The target is glucosamine--fructose-6-phosphate aminotransferase from a Gammaproteobacteria bacterium, possibly a single domain of it.

Target sequence: MPLIDLDLRCCADWIGRGFDAECLRDRLNGLPAGVLPLAGACTQGGLVDESARSIGMLRNWHEGGCGHVRIGVFFGEVVAGCNCNDDPVTGNVYACFDLRIDPHQARTGVTAVED

Starting nanobody, numbered sequentially along the chain: QVQLVESGGGLVQAGGSLRLSCAVSGRSSELGLLGWFRQAPGKEREFVAGIIWEYDFAYVADSAKGRFTISRDNAKNSVYLQMDSLKPEDTALYYCAAIGPRRSTISLGAGGMDYWGQGTQVTVSS

The two are predicted to dock like this:
């Protein structure tokens, strides 16, 4: 499981088996560009543009001593024009990821959600 | 099957506001995303705003961010596009559109949508 430089352990309630939604929102919205593995979700072979990125917390749960958060991410994909007269075009993409929060690991596991 | 019916278009002066409605009928529990596209004369349809149906997670494209708001009314099975601070370049035919099955990855181009409404005209005069 790929790990990203994001520590969400303080957002988990390990006893009550819940999460602090504001904590999650603040930490996720503060992520630098390039931390989330968005390139694999591009549908047209374009480049990731995170300048207008939006992250939603879709669900969360606890399982096997770890916390889990499903997120949805809207982001841009910059695609070169189809012919020599076209300017680059930024399309919009949505993709889901599952985050795994291990109380003994500062970095968060990330997995793309497959249908 | 899902059917989408838009309403609320019209003529408005620059700086004004309009609210578009999209009434959803059929199997709305099967939707992945419902949103709004627009098509100005001579241009392709472009994404404006959408809601991930299962999670009520809304997104507005950069061209409309801060001016347009998308919302859902579960009781009326409807989605609204509130358009404020309208500009002449917002003049377009506005379409409600949806993706039927839930999807974890969605391209928000017109080619990715399964269902379309007939459209409602928005005209913004200077």
């Amino acid at each position: 499981m790929p790990l990203i430089d994001l520590d969400l352990r303080c957002c988990a309630d390990w006893i009550g088996r819940g999460f602090d939604a504001e904590c999650l929102r603040d930490r996720l919205n503060g992520l630098p560009a390039g931390v989330l593995p968005l390139a694999g979700a591009c549908t047209q072979g374009g480049l990731v543009d995170e300048s207008a990125r939006s992250i939603g917390m879709l669900r969360n749960w606890h399982e096997g001593g770890c916390g889990h958060v499903r997120i949805g991410v809207f982001f841009g994909e910059v695609v070169a024009g189809c012919n020599c007269n076209d300017d680059p075009v930024t399309g919009n993409v949505y993709a889901c990821f599952d985050l795994r929060i291990d109380p003994h690991q500062a970095r968060t596991g990330v997995t793309a959600v497959e249908d | 099957q899902v059917q989408l019916v838009e309403s609320g278009g019209g003529l408005v002066q620059a700086g004004g506001s309009l609210r578009l409605s999209c009434a959803v009928s059929g199997r709305s529990s099967e939707l992945g995303l419902l949103g709004w596209f627009r098509q100005a004369p001579g241009k392709e349809r472009e994404f404006v705003a959408g809601i991930i149906w299962e999670y009520d997670f809304a997104y507005v494209a950069d061209s409309a961010k801060g001016r347009f708001t998308i919302s859902r009314d579960n009781a009326k099975n409807s989605v609204y596009l509130q358009m404020d601070s309208l500009k002449p370049e917002d003049t377009a035919l506005y379409y409600c559109a949806a993706i039927g099955p839930r999807r974890s990855t969605i391209s928000l181009g017109a080619g990715g949508m399964d269902y379309w409404g007939q459209g409602t005209q928005v005209t913004v005069s200077s």

All structures and outcomes described here are computed predictions, and none comes from a laboratory measurement.

Trial 1 changes threonine 105 to isoleucine in the binder's CDR3, and predicted affinity is about the same as for the starting design, which serves as the reference. Thr105 only grazes the target's Ala41, Tyr94, Ala95 and Asp115. The more hydrophobic isoleucine settles against Ala41, in a helix, while the binder's Ser104 stops packing on the target's Cys96. The gain and the loss may offset each other, and the edit is not kept.

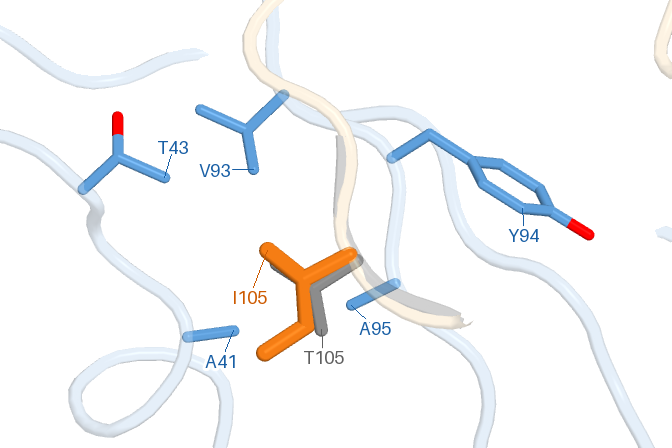
Threonine 105 (gray) to isoleucine (orange), with target residues Ala41, Thr43, Val93, Tyr94 and Ala95 in blue. The close-ups each come from a single predicted structure, whose polar contacts are dashed; a bond that most other predictions lack is treated as absent in the text.

Trial 2 changes phenylalanine 57 to threonine in CDR2, and the design is predicted to bind far more weakly. The phenyl ring lies across the target's strands, touching Ile55, Gly56, Leu58, Gly72, Phe74 and Tyr94, whereas threonine reaches only Ile55 and Gly56. The pose shifts, and the binder's Tyr59 and Ser104 lose hydrogen bonds to the target backbone at Ala52 and Cys96, respectively. A small polar side chain probably cannot cover this broad, nonpolar patch, so Phe57 stays.

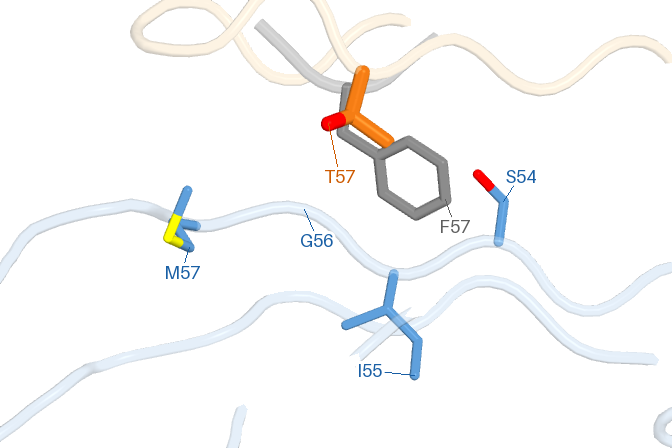
Phenylalanine 57 to threonine near target residues Ser54, Ile55, Gly56 and Met57, with the old binder laid onto the new pose.

Trial 3, serine 104 to asparagine in CDR3, is predicted to be harmless but brings no gain. Both residues pair with the backbone of the target's Cys96, pack on Cys96 and Val113, and hydrogen-bond to Asp115. Asparagine simply trades a bond to the target backbone at Val113 for one at Glu114. Either small polar residue seems to serve, and the reference retains serine.

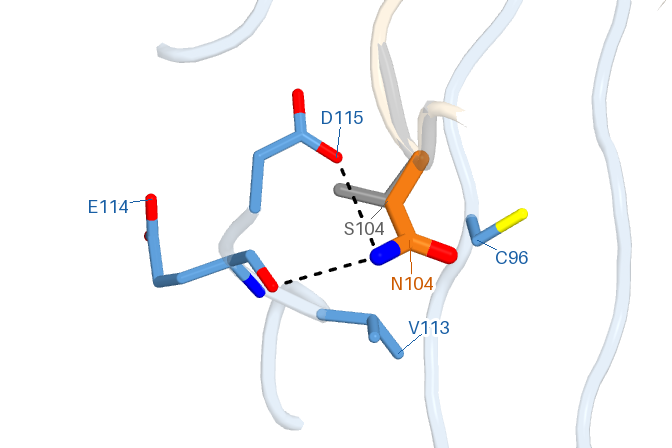
Serine 104 to asparagine, with target residues Cys96, Val113, Glu114 and Asp115.

Trial 4 changes phenylalanine 57 to tryptophan, and predicted affinity is much lower. Tryptophan keeps all of the phenylalanine's contacts and adds the target's Ser54. Elsewhere, the binder's Leu33, Tyr55 and Thr105 also gain contacts, so the contacts do not explain the result. Since both a smaller and a larger residue fare badly, the site may be closely matched to a phenyl ring. The edit is dropped.

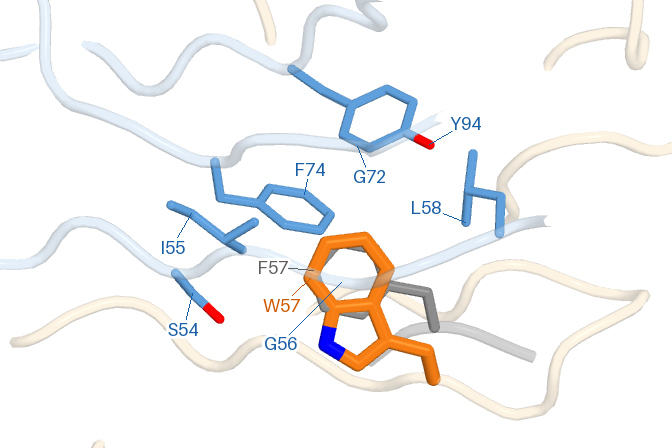
Phenylalanine 57 to tryptophan, with target residues Ser54, Ile55, Gly56, Leu58, Gly72, Phe74 and Tyr94.

Trial 5 changes tyrosine 55 to aspartate in CDR2, giving a design predicted to bind far worse. Tyrosine packs on the target's Leu58. Aspartate instead forms a salt bridge with the target's Arg25, and both packs on Met57 and bonds to its backbone. Meanwhile the binder's Phe57 loses the target's Gly72 and Tyr94, and the binder's Tyr59 loses its bond to Ala52. The new polar contacts apparently do not make up for the lost aromatic packing, and tyrosine is retained.

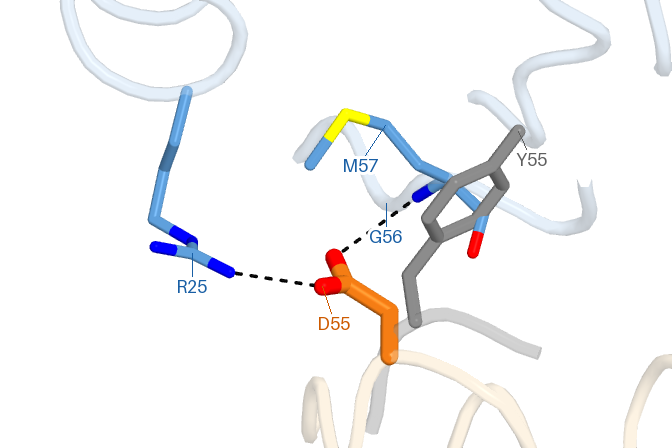
Tyrosine 55 to aspartate near target residues Arg25, Gly56 and Met57, with the old binder laid onto the new pose.

In trial 6, tyrosine 55 to histidine underperforms in silico. Histidine still packs on the target's Leu58 and adds a hydrogen bond to its backbone. However, the binder's Tyr59 again loses its bond to the target's Ala52, and Ser104 no longer packs on Cys96. A smaller, more polar ring may replace tyrosine only in part, which would fit a milder penalty than that of aspartate. The reference is unchanged.

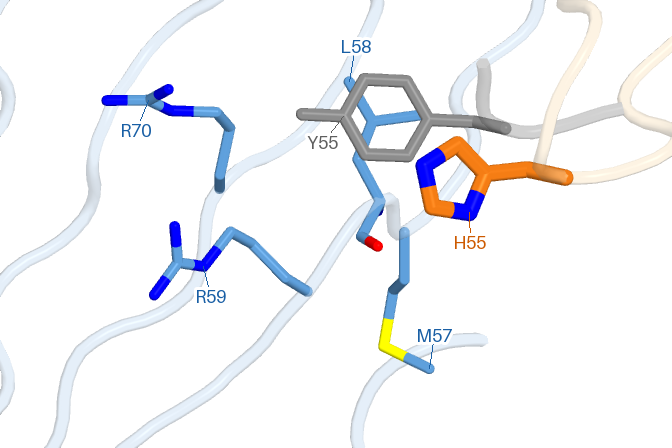
Tyrosine 55 to histidine, with target residues Met57, Leu58, Arg59 and Arg70.

Trial 7, isoleucine 52 to methionine in CDR2, is predicted to be very harmful. Isoleucine rests on the rings of the target's Phe74 and Tyr94, while methionine leaves Phe74 and merely brushes Tyr94. The binder's Tyr59 gains packing on the target's Asn92 but loses its bond to Ala52. The compact, branched isoleucine probably fits these rings better than a flexible chain does, and it remains in place.

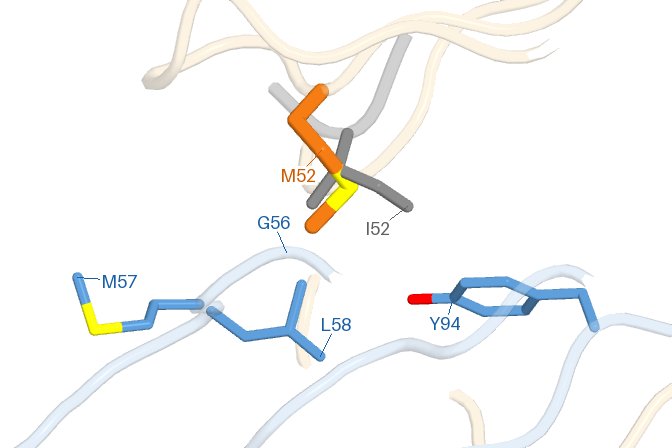
Isoleucine 52 to methionine near target residues Gly56, Met57, Leu58 and Tyr94, with the old binder laid onto the new pose.

Trial 8 changes proline 101 to glycine in CDR3, and the design is predicted to bind more tightly. Neither residue makes lasting contact with the target, so contacts offer no explanation. Proline restricts the backbone and glycine frees it, which might help the loop position its contacting residues. The Gly101 design becomes the reference.

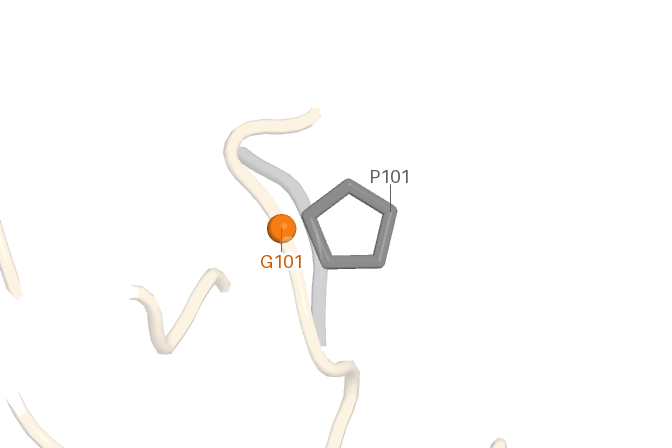
Proline 101 to glycine, with no target residue close enough to be drawn.

Trial 9 repeats threonine 105 to isoleucine on the new reference, and predicted affinity is essentially unchanged. Isoleucine again turns glancing contacts into packing on the target's Ala41. In exchange, the binder's Phe47, Ser104 and Leu108 lose packing on the target's Asn92, Cys96 and Val93, respectively. Extra hydrophobic bulk here seems to redistribute contacts without net benefit, and the edit is set aside.

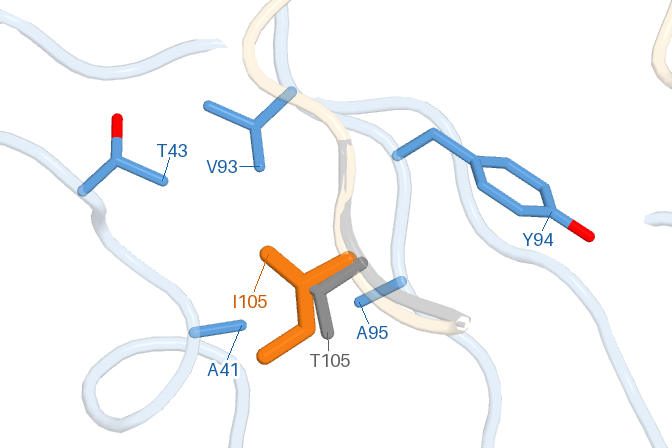
Threonine 105 to isoleucine in the Gly101 design, with target residues Ala41, Thr43, Val93, Tyr94 and Ala95.

With trial 10, isoleucine 52 to lysine, the design is predicted to bind much more weakly. Lysine keeps the target's Tyr94, gives up Phe74 and bonds to the backbone of Asp115. The binder's Tyr55 also engages Asp115, while Ser104 loses its packing on the target's Cys96, its bond to Val113 and the bond from its own backbone to Asp115. A long, charged chain appears ill suited to this aromatic surface and may disturb the hold of CDR3. Isoleucine stays.

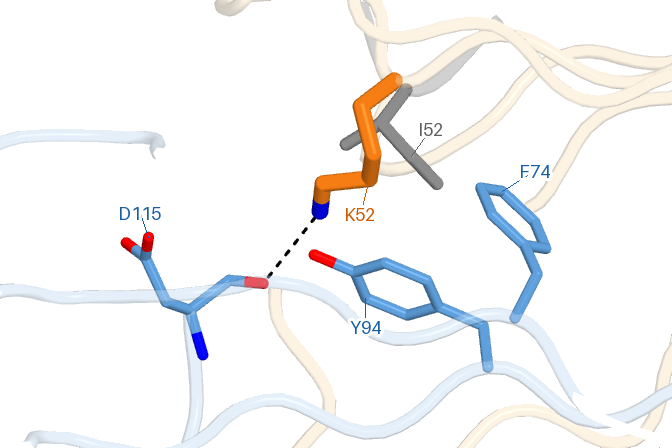
Isoleucine 52 to lysine, with target residues Phe74, Tyr94 and Asp115.

Trial 11 changes tyrosine 59 to tryptophan in CDR2, and predicted affinity is lower. In the current reference, Tyr59 packs on the target's Ser54 and Phe74 but lacks the hydrogen bonds it made in the starting design. Tryptophan touches the same residues, and the binder's Thr105 gains packing on the target's Ala41. No lost contact accounts for the decline, although the bulkier ring may be harder to accommodate. The edit is not carried forward.

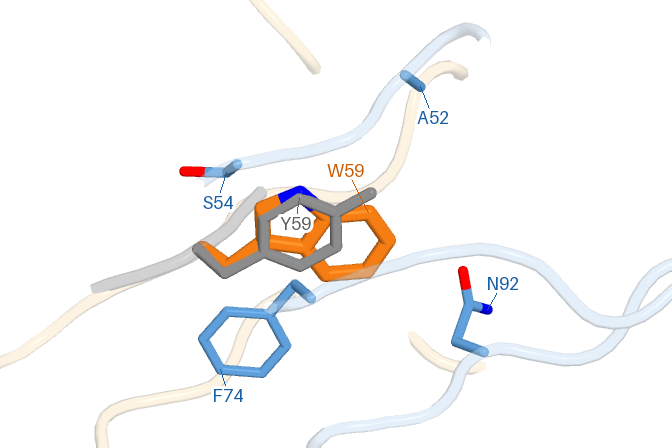
Tyrosine 59 to tryptophan, with target residues Ala52, Ser54, Phe74 and Asn92.

Trial 12 applies isoleucine 52 to methionine to the Gly101 reference, and the design is predicted to bind worse. This time methionine preserves packing on the target's Phe74 and Tyr94, which may be why the penalty is smaller than in trial 7. The binder's Leu33 gains contact with Phe74, but its Phe57 loses the target's Leu58. Side-chain shape seems to matter here as well as hydrophobicity, and Ile52 is retained.

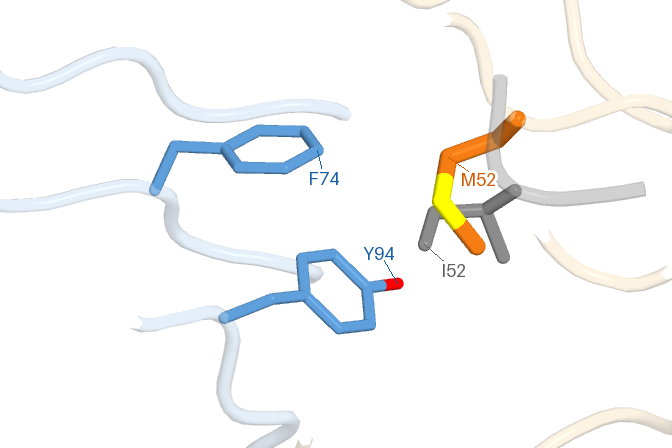
Isoleucine 52 to methionine in the Gly101 design, with target residues Phe74 and Tyr94.

Trial 13 changes tyrosine 59 to asparagine, and the design is predicted to bind about as well as the reference. Asparagine keeps the packing on the target's Phe74 and gives up Ser54. This suggests that neither an aromatic ring nor the Ser54 contact is essential at this position. The reference stands.

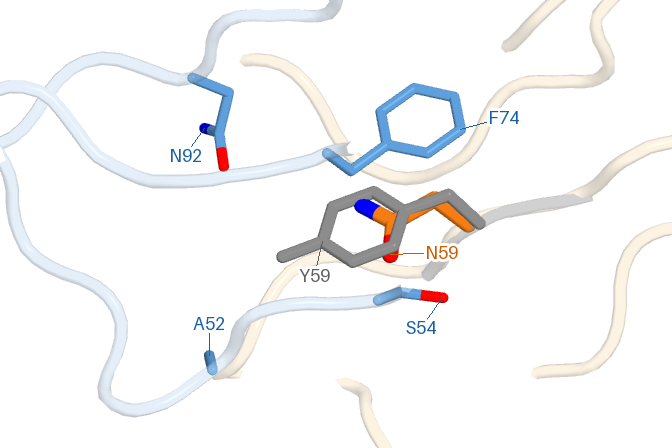
Tyrosine 59 to asparagine, with target residues Ala52, Ser54, Phe74 and Asn92.

In trial 14, tyrosine 59 to arginine outperforms the reference in silico. Arginine also keeps the target's Phe74 and gives up Ser54, but it hydrogen-bonds to Asn92 and to the backbone of Ala52, as tyrosine did in the starting design. Elsewhere, the binder's Thr105 gains packing on the target's Ala41 and Ser104 loses packing on Cys96. The benefit plausibly comes from a long side chain whose polar tip makes bonds that tryptophan and asparagine do not. Arg59 joins Gly101 in the new reference.

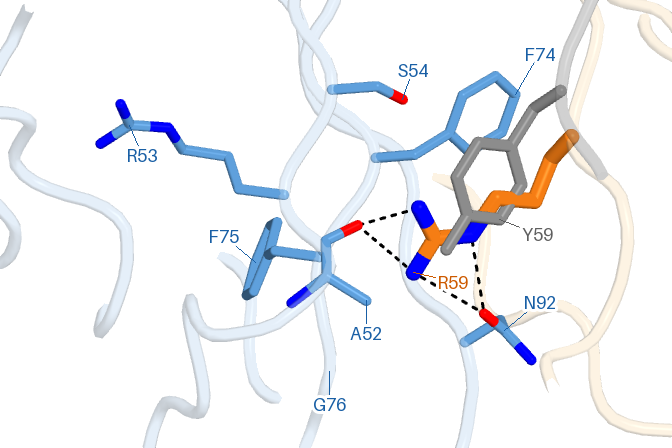
Tyrosine 59 to arginine, with target residues Ala52, Arg53, Ser54, Phe74, Phe75, Gly76 and Asn92.

Trial 15 changes isoleucine 106 to glutamate in CDR3, and predicted affinity is far lower. Both residues pair with the backbone of the target's Tyr94, but only isoleucine packs against that residue. The binder's Leu108 also loses the target's Val93, while Ser107 gains Thr43. Backbone pairing alone seems insufficient when a charged group replaces the hydrophobic cover on Tyr94. The edit is rejected.

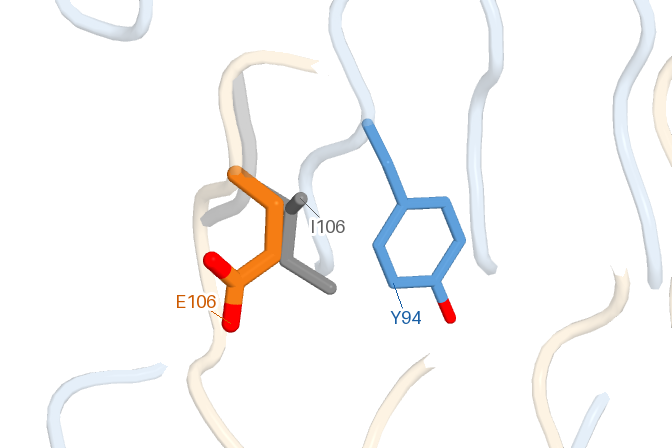
Isoleucine 106 to glutamate, with target residue Tyr94.

The best design overall is that of trial 14, which carries proline 101 to glycine and tyrosine 59 to arginine. It is predicted to bind better than the starting nanobody, and its interface is modelled with confidence.

Final sequence: QVQLVESGGGLVQAGGSLRLSCAVSGRSSELGLLGWFRQAPGKEREFVAGIIWEYDFARVADSAKGRFTISRDNAKNSVYLQMDSLKPEDTALYYCAAIGGRRSTISLGAGGMDYWGQGTQVTVSS

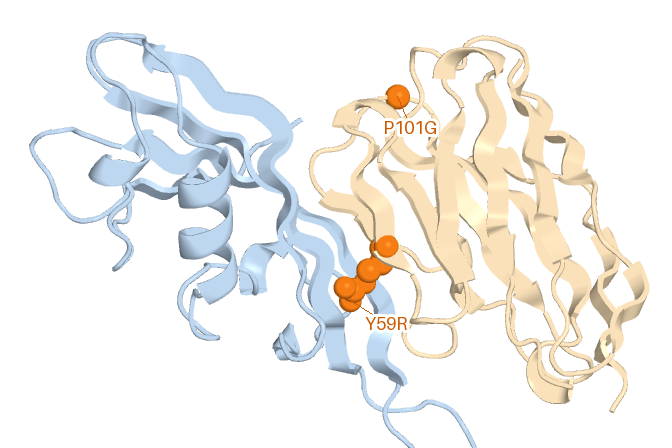
The whole final complex, with the target in pale blue, the binder in pale orange and the side chains that differ from the start as orange spheres.

Against this target, the predictions favor closely fitted hydrophobic side chains over the strands bearing Leu58, Phe74 and Tyr94. In CDR2, that means isoleucine at binder position 52, tyrosine at 55 and phenylalanine at 57. At binder position 59 they favor arginine, which lies against the target's Phe74 and bonds to Ala52 and Asn92.

In CDR3, the binder's Ser104, Ile106 and Leu108 pair backbone to backbone with the target's Cys96, Tyr94 and Asn92, respectively. Position 104 accepts serine or asparagine beside the target's Asp115, position 105 accepts threonine or isoleucine, and position 106 does best with its hydrophobic isoleucine. Glycine is favored over proline at 101, despite making no steady contact. The binder's Leu108 and framework Phe47 also pack on the target, but neither is tested by an edit.

The predictions disfavor charged residues at binder positions 52, 55 and 106, methionine at 52, histidine at 55, threonine at 57, and tryptophan at 57 or 59. Added contacts are not enough to predict tighter binding, particularly when they displace the existing hydrophobic packing.